A proline in a loop, flanked by nonpolar side chains and a helix rich in glutamate, is the landmark of this site on the STAS domain protein from Mycobacterium. The binder is a nanobody of 118 residues. Every structure and every effect on binding described here comes from computation rather than measurement.

Target sequence: MSASENLSAVEGATLPHPCNAVDCAGARLFAHARSLATVVRVDGAIDAANANLVALAVRRISQIPSPLILDLSPLEFLGIAGFRELLVIHDEHRQAQLPCGVVVGSALRRLLEIFADHGLIIVDSVPEALRLIEEGMCERRESLSALAGKSDSRPSSASSAGTGG

Starting nanobody: QVQLQESGGGLVQAGGSLRLSCAASGSTSSIYRMGWYRQAPGKEREFVAAITTSGLTNYADSVKGRFTISRDNAKNTVYLQMNSLKPEDTAVYYCAVNKFFDPNLNYWGQGTQVTVSS

Folding the sequences together gives this model.
Amino acid sequence: MSASENLSAVEGATLPHPCNAVDCAGARLFAHARSLATVVRVDGAIDAANANLVALAVRRISQIPSPLILDLSPLEFLGIAGFRELLVIHDEHRQAQLPCGVVVGSALRRLLEIFADHGLIIVDSVPEALRLIEEGMCERRESLSALAGKSDSRPSSASSAGTGG
Amino acid sequence: QVQLQESGGGLVQAGGSLRLSCAASGSTSSIYRMGWYRQAPGKEREFVAAITTSGLTNYADSVKGRFTISRDNAKNTVYLQMNSLKPEDTAVYYCAVNKFFDPNLNYWGQGTQVTVSS
Repeated sequence: MSASENLSAVEGATLPHPCNAVDCAGARLFAHARSLATVVRVDGAIDAANANLVALAVRRISQIPSPLILDLSPLEFLGIAGFRELLVIHDEHRQAQLPCGVVVGSALRRLLEIFADHGLIIVDSVPEALRLIEEGMCERRESLSALAGKSDSRPSSASSAGTGG
Repeated sequence: QVQLQESGGGLVQAGGSLRLSCAASGSTSSIYRMGWYRQAPGKEREFVAAITTSGLTNYADSVKGRFTISRDNAKNTVYLQMNSLKPEDTAVYYCAVNKFFDPNLNYWGQGTQVTVSS
């Protein structure tokens, strides 16, 4: 939606905007709709007092069925309650077959060193996550194009099931 | 459409070292994570180590300080340096990769046997 990206922001205005920060009692969420994904950047701190509020805000922002990129690189603190909410949100997207990528910062990195098999999709930046989404779409399109060129309607099993890490 | 080729397994004395390699080929451009799992006879497959394209590493507690995972992005290859090996490390070691768009799906290699004798 290019029109929403061209909306001028009044400097100093506090009116609600799609791109304005969402205040979660110690954390702020900045959401940006992109053509391939919804990007949510979170700064501040997430602890037991605000973890549920942050999770509800993320879910509200990600209602649209599109990939989600959670940019936690500027987050200063992430407690266990916040980490568990992150895992729940990630699992909800996994069950909906929508990718949910997480950009890691120092706060999350400390927890990932403790929890070895967390299951999160970790990426090093928002541009990398967007590139991976785009590349995955291209790979899928190329596979479909190859099948259409051969006029083969038989289902093919191209992957194996296994326990995910 | 992803093929994984493991190598480097074998028989080694306790306290010794081995280096496993896994090269990915085919549709590799959306791979975001590569790692190693292992399965001992009669046990379930368990996580060993993983590394992301940015170099973020994770290890199972049982291997921390002894194993080191690394990655050569240009070669689409992941390595597992295994030091101070114990008989309990005896298992078939499997390479696994995850693609961003199919996060629930591990693409598995054929496995390579590691045997640590006492």

Residues are numbered sequentially along each chain, not by an antibody scheme. Each step mutates the nanobody and is compared with the reference, the best design up to that point.

## Step 1: position 30

Q: Ser30 in CDR1 touches target Glu135 and hydrogen-bonds to Glu139 through both backbone and side chain. What does Ser30 to Arg do?

A: Predicted affinity is lower, and the nanobody cannot be placed reliably. Despite the nearby negative charges, arginine may be too large to replace serine.

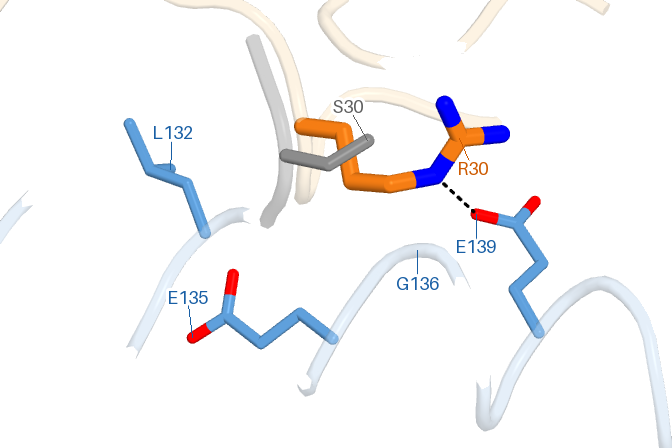
Ser30 to Arg, with the old side chain gray, the new one orange and target residues, including Glu135 and Glu139, blue. Throughout, dashed lines are the polar contacts of just the one model drawn; some don't hold up in repeat predictions, and the text doesn't count them.

## Step 2: position 58

Q: Asn58 in CDR2 rests against target Ala116 and hydrogen-bonds to His118. How does Asn58 to Thr fare?

A: The prediction hardly moves, so the reference stays. Threonine keeps the Ala116 contact without the His118 bond, suggesting that this bond contributes little.

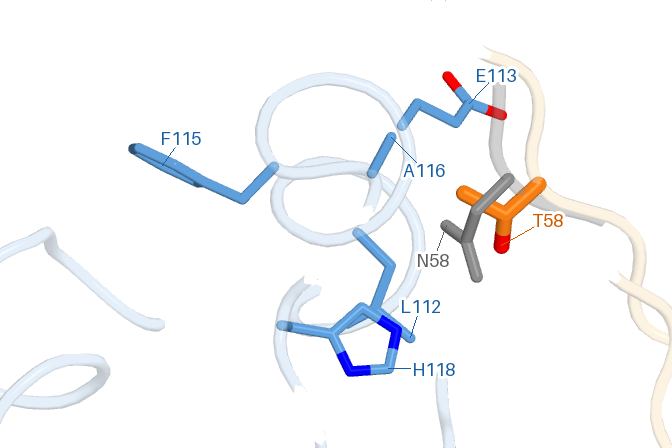
Asn58 to Thr, near target Ala116 and His118.

## Step 3: positions 52 and 100

Q: Thr52 in CDR2 grazes target Ile122, while Phe100 in CDR3 lies among target Pro99, Gly101, Ile121, Val123, Leu132 and Ile133. What follows from Thr52 to Met with Phe100 to Trp?

A: Predicted affinity is much higher, and both mutations enter the reference. The nanobody shifts, and Met52 settles against target Ile122. Trp100 trades target Val123 for Ala129 and hydrogen-bonds to the Pro99 backbone. Its larger ring, with an NH that phenylalanine lacks, plausibly suits this pocket, but neither mutation is tested alone.

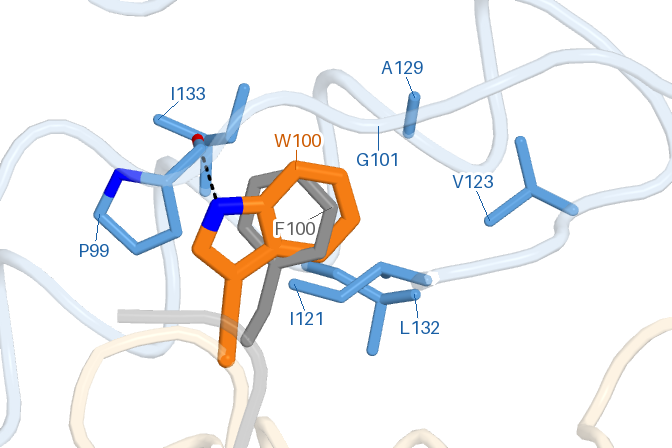
Phe100 to Trp, among target Pro99, Ile121, Ala129, Leu132 and Ile133.

## Step 4: positions 32 and 58

Q: Tyr32 in CDR1 leans on target Ile121, and binder Asn58 now bonds to the target's Leu112 backbone while touching Ala116. What about Tyr32 to Asn with Asn58 to Lys?

A: The calculation strongly disfavors the pair and finds no dependable binding arrangement. Lost aromatic packing, a poorly fitting lysine or both could be responsible.

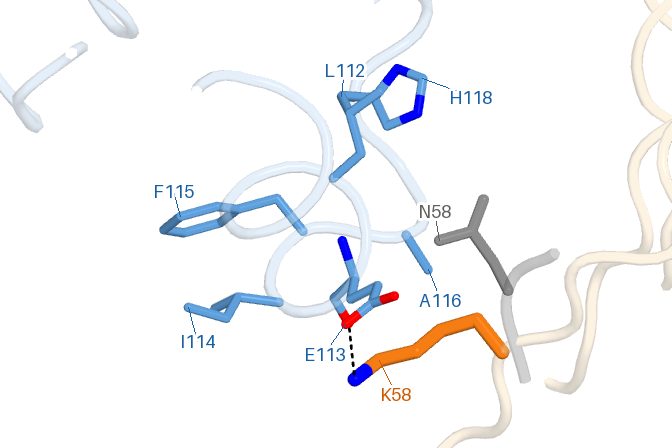
Asn58 to Lys, near target Leu112, Glu113 and Ala116.

## Step 5: position 103

Q: Pro103 in CDR3 contacts target Arg94 and Pro99. How does Pro103 to Arg compare?

A: It is expected to hurt greatly, and the modelled complex becomes uncertain. Proline may hold the loop in shape, and arginine could also repel target Arg94.

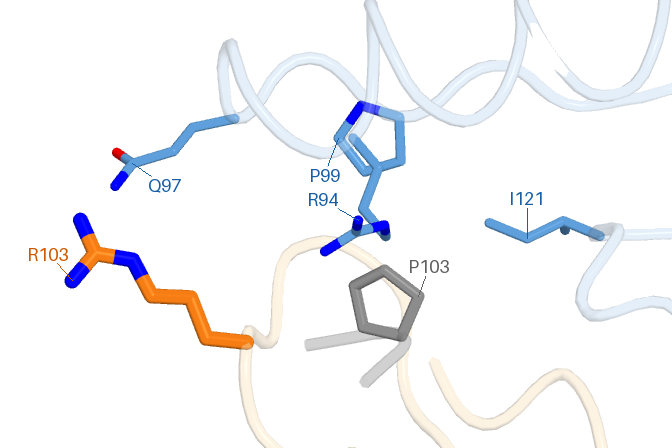
Pro103 to Arg, overlaid on the reference pose beside target Arg94 and Pro99.

## Step 6: position 54

Q: Ser54 in CDR2 sits against target Ile122, Val123 and Asp124. What is the effect of Ser54 to Asn?

A: Predicted affinity is lower. Asparagine gains a hydrogen bond to Asp124 but leaves Ile122 and Val123, and binder Leu56 also loses Ile122. The extra bulk probably pushes the loop away.

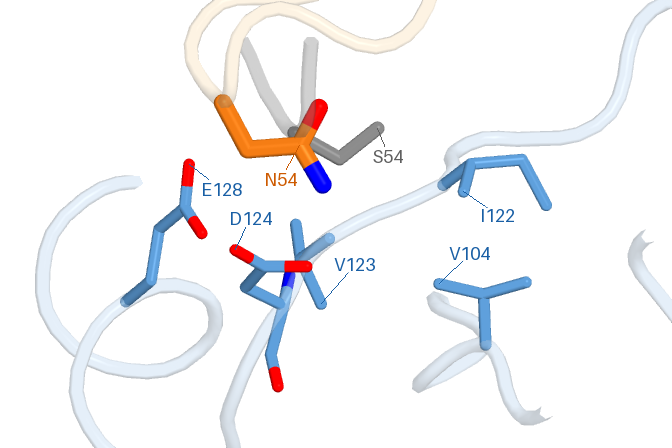
Ser54 to Asn, beside target Ile122, Val123 and Asp124.

## Step 7: position 58

Q: Binder Asn58 still meets target Ala116 and the Leu112 backbone. Does Asn58 to Ser change the prediction?

A: It is essentially unchanged, and asparagine stays. Serine touches Ala116 and bonds to that residue's backbone instead, while binder Thr53 loses its bond to target Glu128. Small polar residues seem interchangeable here.

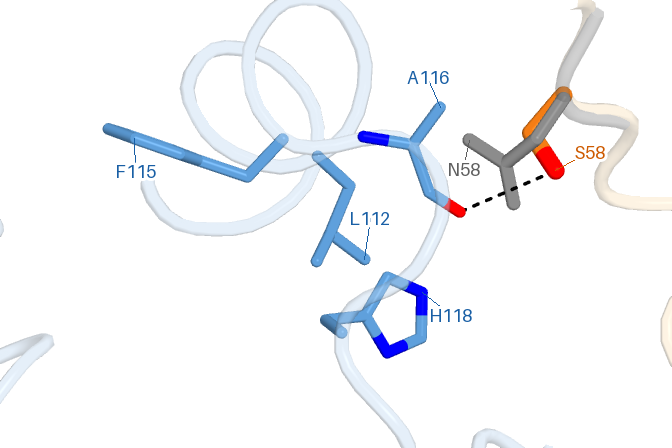
Asn58 to Ser, near target Leu112 and Ala116.

## Step 8: position 58

Q: Starting from the same contacts with target Leu112 and Ala116, how does Asn58 to Leu fare?

A: The calculation disfavors it. Leucine touches Leu112 but gives up the hydrogen bond and the Ala116 contact. This spot apparently prefers a compact polar group.

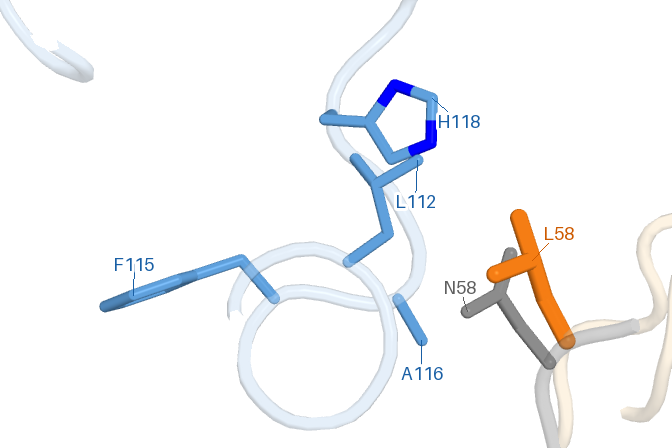
Asn58 to Leu, with target Leu112, Phe115 and Ala116.

## Step 9: position 59

Q: Tyr59 in CDR2 only brushes target Ala116. What does Tyr59 to His do?

A: Predicted affinity is about the same, so the reference stands. Histidine makes no lasting contact with the target, consistent with a peripheral position.

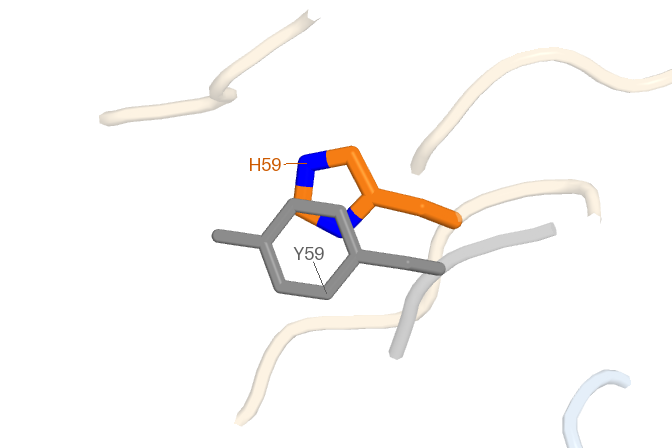
Tyr59 to His, with no target residue near enough to draw.

## Step 10: position 101

Q: Phe101 in CDR3 nestles among target Pro99, Ile133, Gly136, Met137 and Arg140. What happens with Phe101 to Tyr?

A: Predicted affinity is much lower. The ring loses Ile133, and binder Trp100 loses its bond to target Pro99. The added hydroxyl may fit this largely nonpolar pocket poorly, displacing the neighboring tryptophan too.

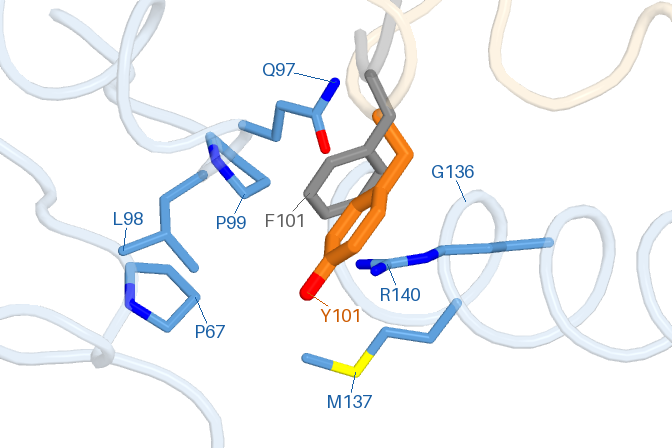
Phe101 to Tyr, among target Pro99, Gly136, Met137 and Arg140.

## Step 11: position 101

Q: Binder Phe101 spans target Pro99 and the helix from Ile133 to Arg140. How does Phe101 to Asn compare?

A: It is strongly disfavored by the calculation. Asparagine keeps only Gly136, bonding to its backbone, and binder Trp100 loses its Pro99 bond and Ala129 contact. A hydrogen bond seemingly cannot repay the lost ring packing.

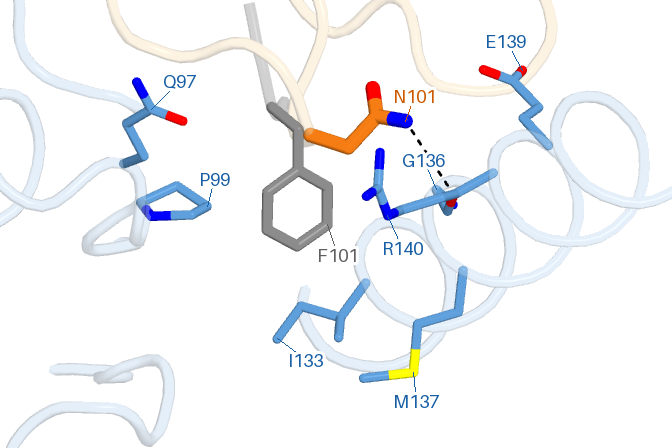
Phe101 to Asn, near target Pro99, Ile133 and Gly136.

## Step 12: positions 31 and 101

Q: Ile31 in CDR1 skims target Leu132, and binder Phe101 occupies its pocket beside target Pro99. What comes of Ile31 to Glu with Phe101 to Trp?

A: The pair is expected to hurt badly, and no trustworthy placement emerges. Tryptophan may overfill the pocket, or glutamate may be repelled by the acidic helix; the effects cannot be separated.

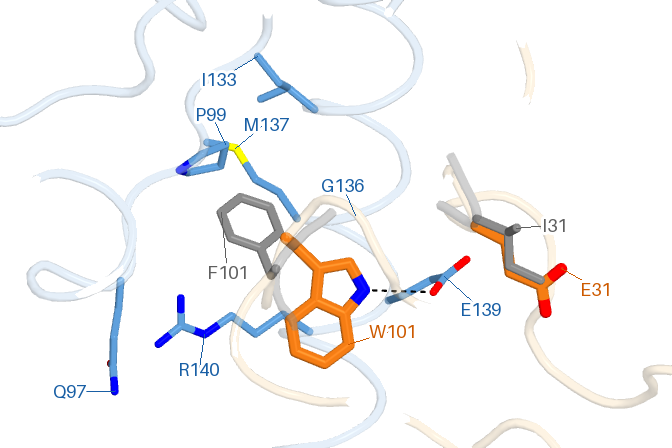
Phe101 to Trp, made with Ile31 to Glu, with target Pro99, Ile133, Met137 and Arg140 shown.

## Step 13: position 52

Q: Binder Met52 lies against target Ile122. What is the result of Met52 to Asn?

A: Predicted affinity is higher, and this becomes the reference. Asparagine hydrogen-bonds to the Ile122 backbone, although binder Ser54 loses touch with target Val123. A hydrophobic residue still offers polar backbone groups, and pairing with them appears worth more here than methionine's packing.

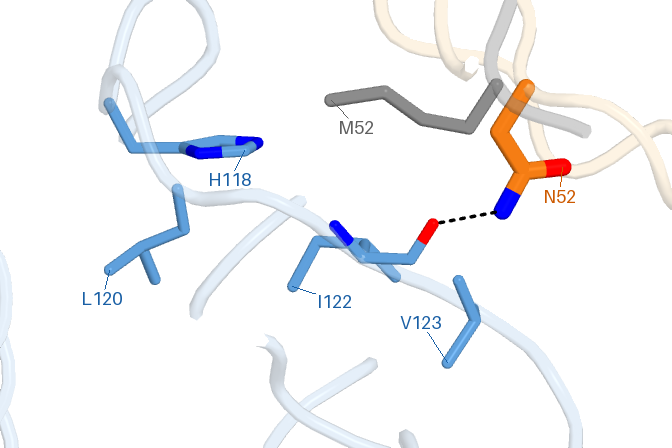
Met52 to Asn, beside target Leu120, Ile122 and Val123.

## Step 14: position 29

Q: Ser29 in CDR1 touches target Glu135, and its backbone bonds to Glu139. How does Ser29 to Met fare?

A: The calculation heavily disfavors it, leaving the nanobody's position unresolved. A long nonpolar side chain probably fits poorly so close to the charged helix.

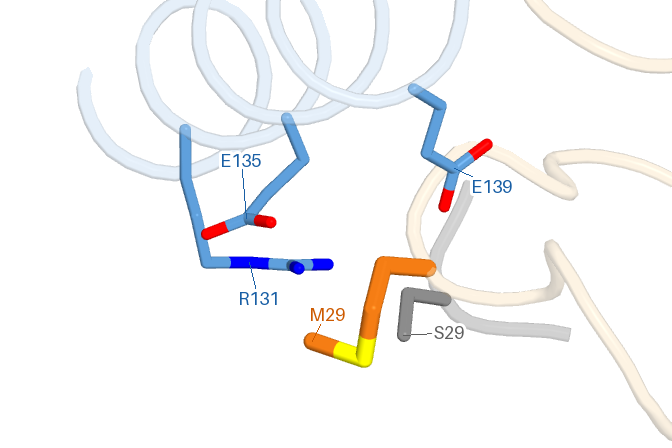
Ser29 to Met, near target Arg131, Glu135 and Glu139.

## Step 15: position 54

Q: Binder Ser54 now rests only on target Asp124. What does Ser54 to Gly do?

A: It is expected to help and joins the reference. Glycine's backbone hydrogen-bonds to Asp124. Removing the side chain may allow a closer approach, which also fits the setback with the larger asparagine.

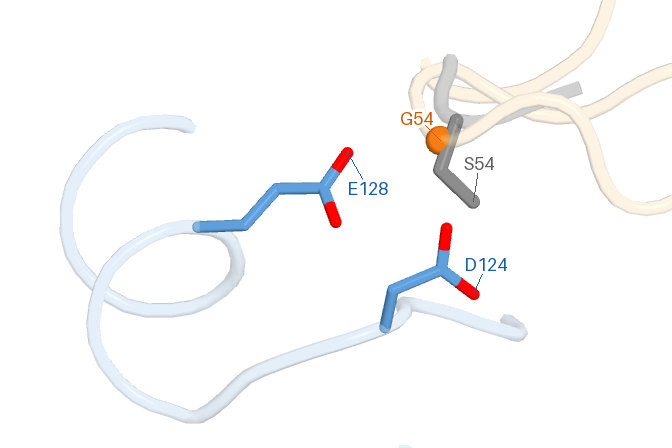
Ser54 to Gly, beside target Asp124 and Glu128.

## Step 16: position 28

Q: Thr28 in CDR1 makes only glancing contact with target Glu139. What follows from Thr28 to Lys?

A: Predicted affinity is much lower, so threonine stays. Lysine scarcely reaches Glu139 and forms no salt bridge. The backbone bond of binder Ser30 moves from target Glu139 to Glu135, and binder Asn58 loses its bond to target Leu112. This rearrangement may contribute, but the contacts do not fully explain so large a drop.

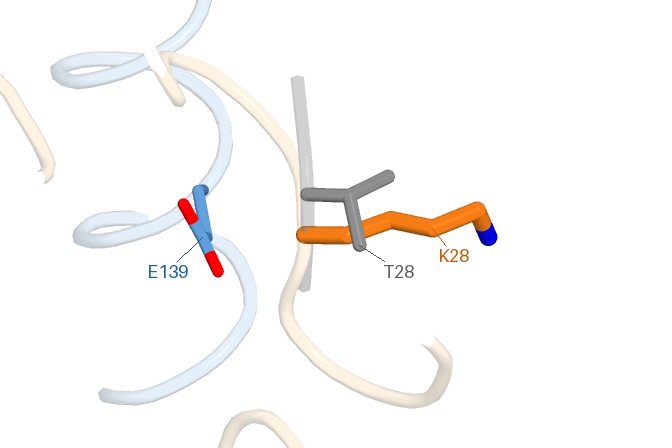
Thr28 to Lys, near target Glu139.

## What this target wants

The best design carries Thr52 to Asn, Ser54 to Gly and Phe100 to Trp. Its predicted affinity is much higher than the starting nanobody's, and its interface is modelled with confidence.

Final nanobody: QVQLQESGGGLVQAGGSLRLSCAASGSTSSIYRMGWYRQAPGKEREFVAAINTGGLTNYADSVKGRFTISRDNAKNTVYLQMNSLKPEDTAVYYCAVNKWFDPNLNYWGQGTQVTVSS

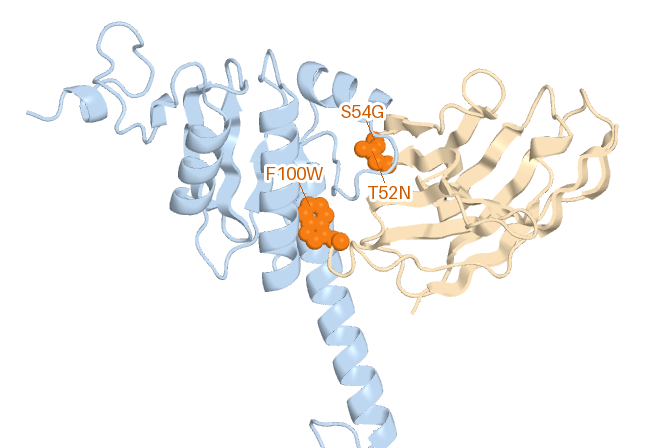
The final complex, with the target pale blue, the binder pale orange and side chains that differ from the start as orange spheres.

The predictions favor an aromatic CDR3 core around target Pro99 and Ile133. Binder Trp100 combines nonpolar packing with a backbone bond, although its benefit is never isolated. Position 101 does best with phenylalanine, and position 103 prefers proline to arginine.

In CDR2, they favor compact residues that form hydrogen bonds involving backbone: asparagine at 52, glycine at 54, and asparagine, serine or threonine at 58. Position 59 tolerates histidine.

In CDR1, they favor keeping the small Thr28, Ser29 and Ser30 beside the target's acidic helix. The mutations to avoid, by these predictions, include long positive side chains at 28 or 30 despite the nearby glutamates, methionine at 29, asparagine at 54, leucine at 58, and tyrosine or asparagine at 101.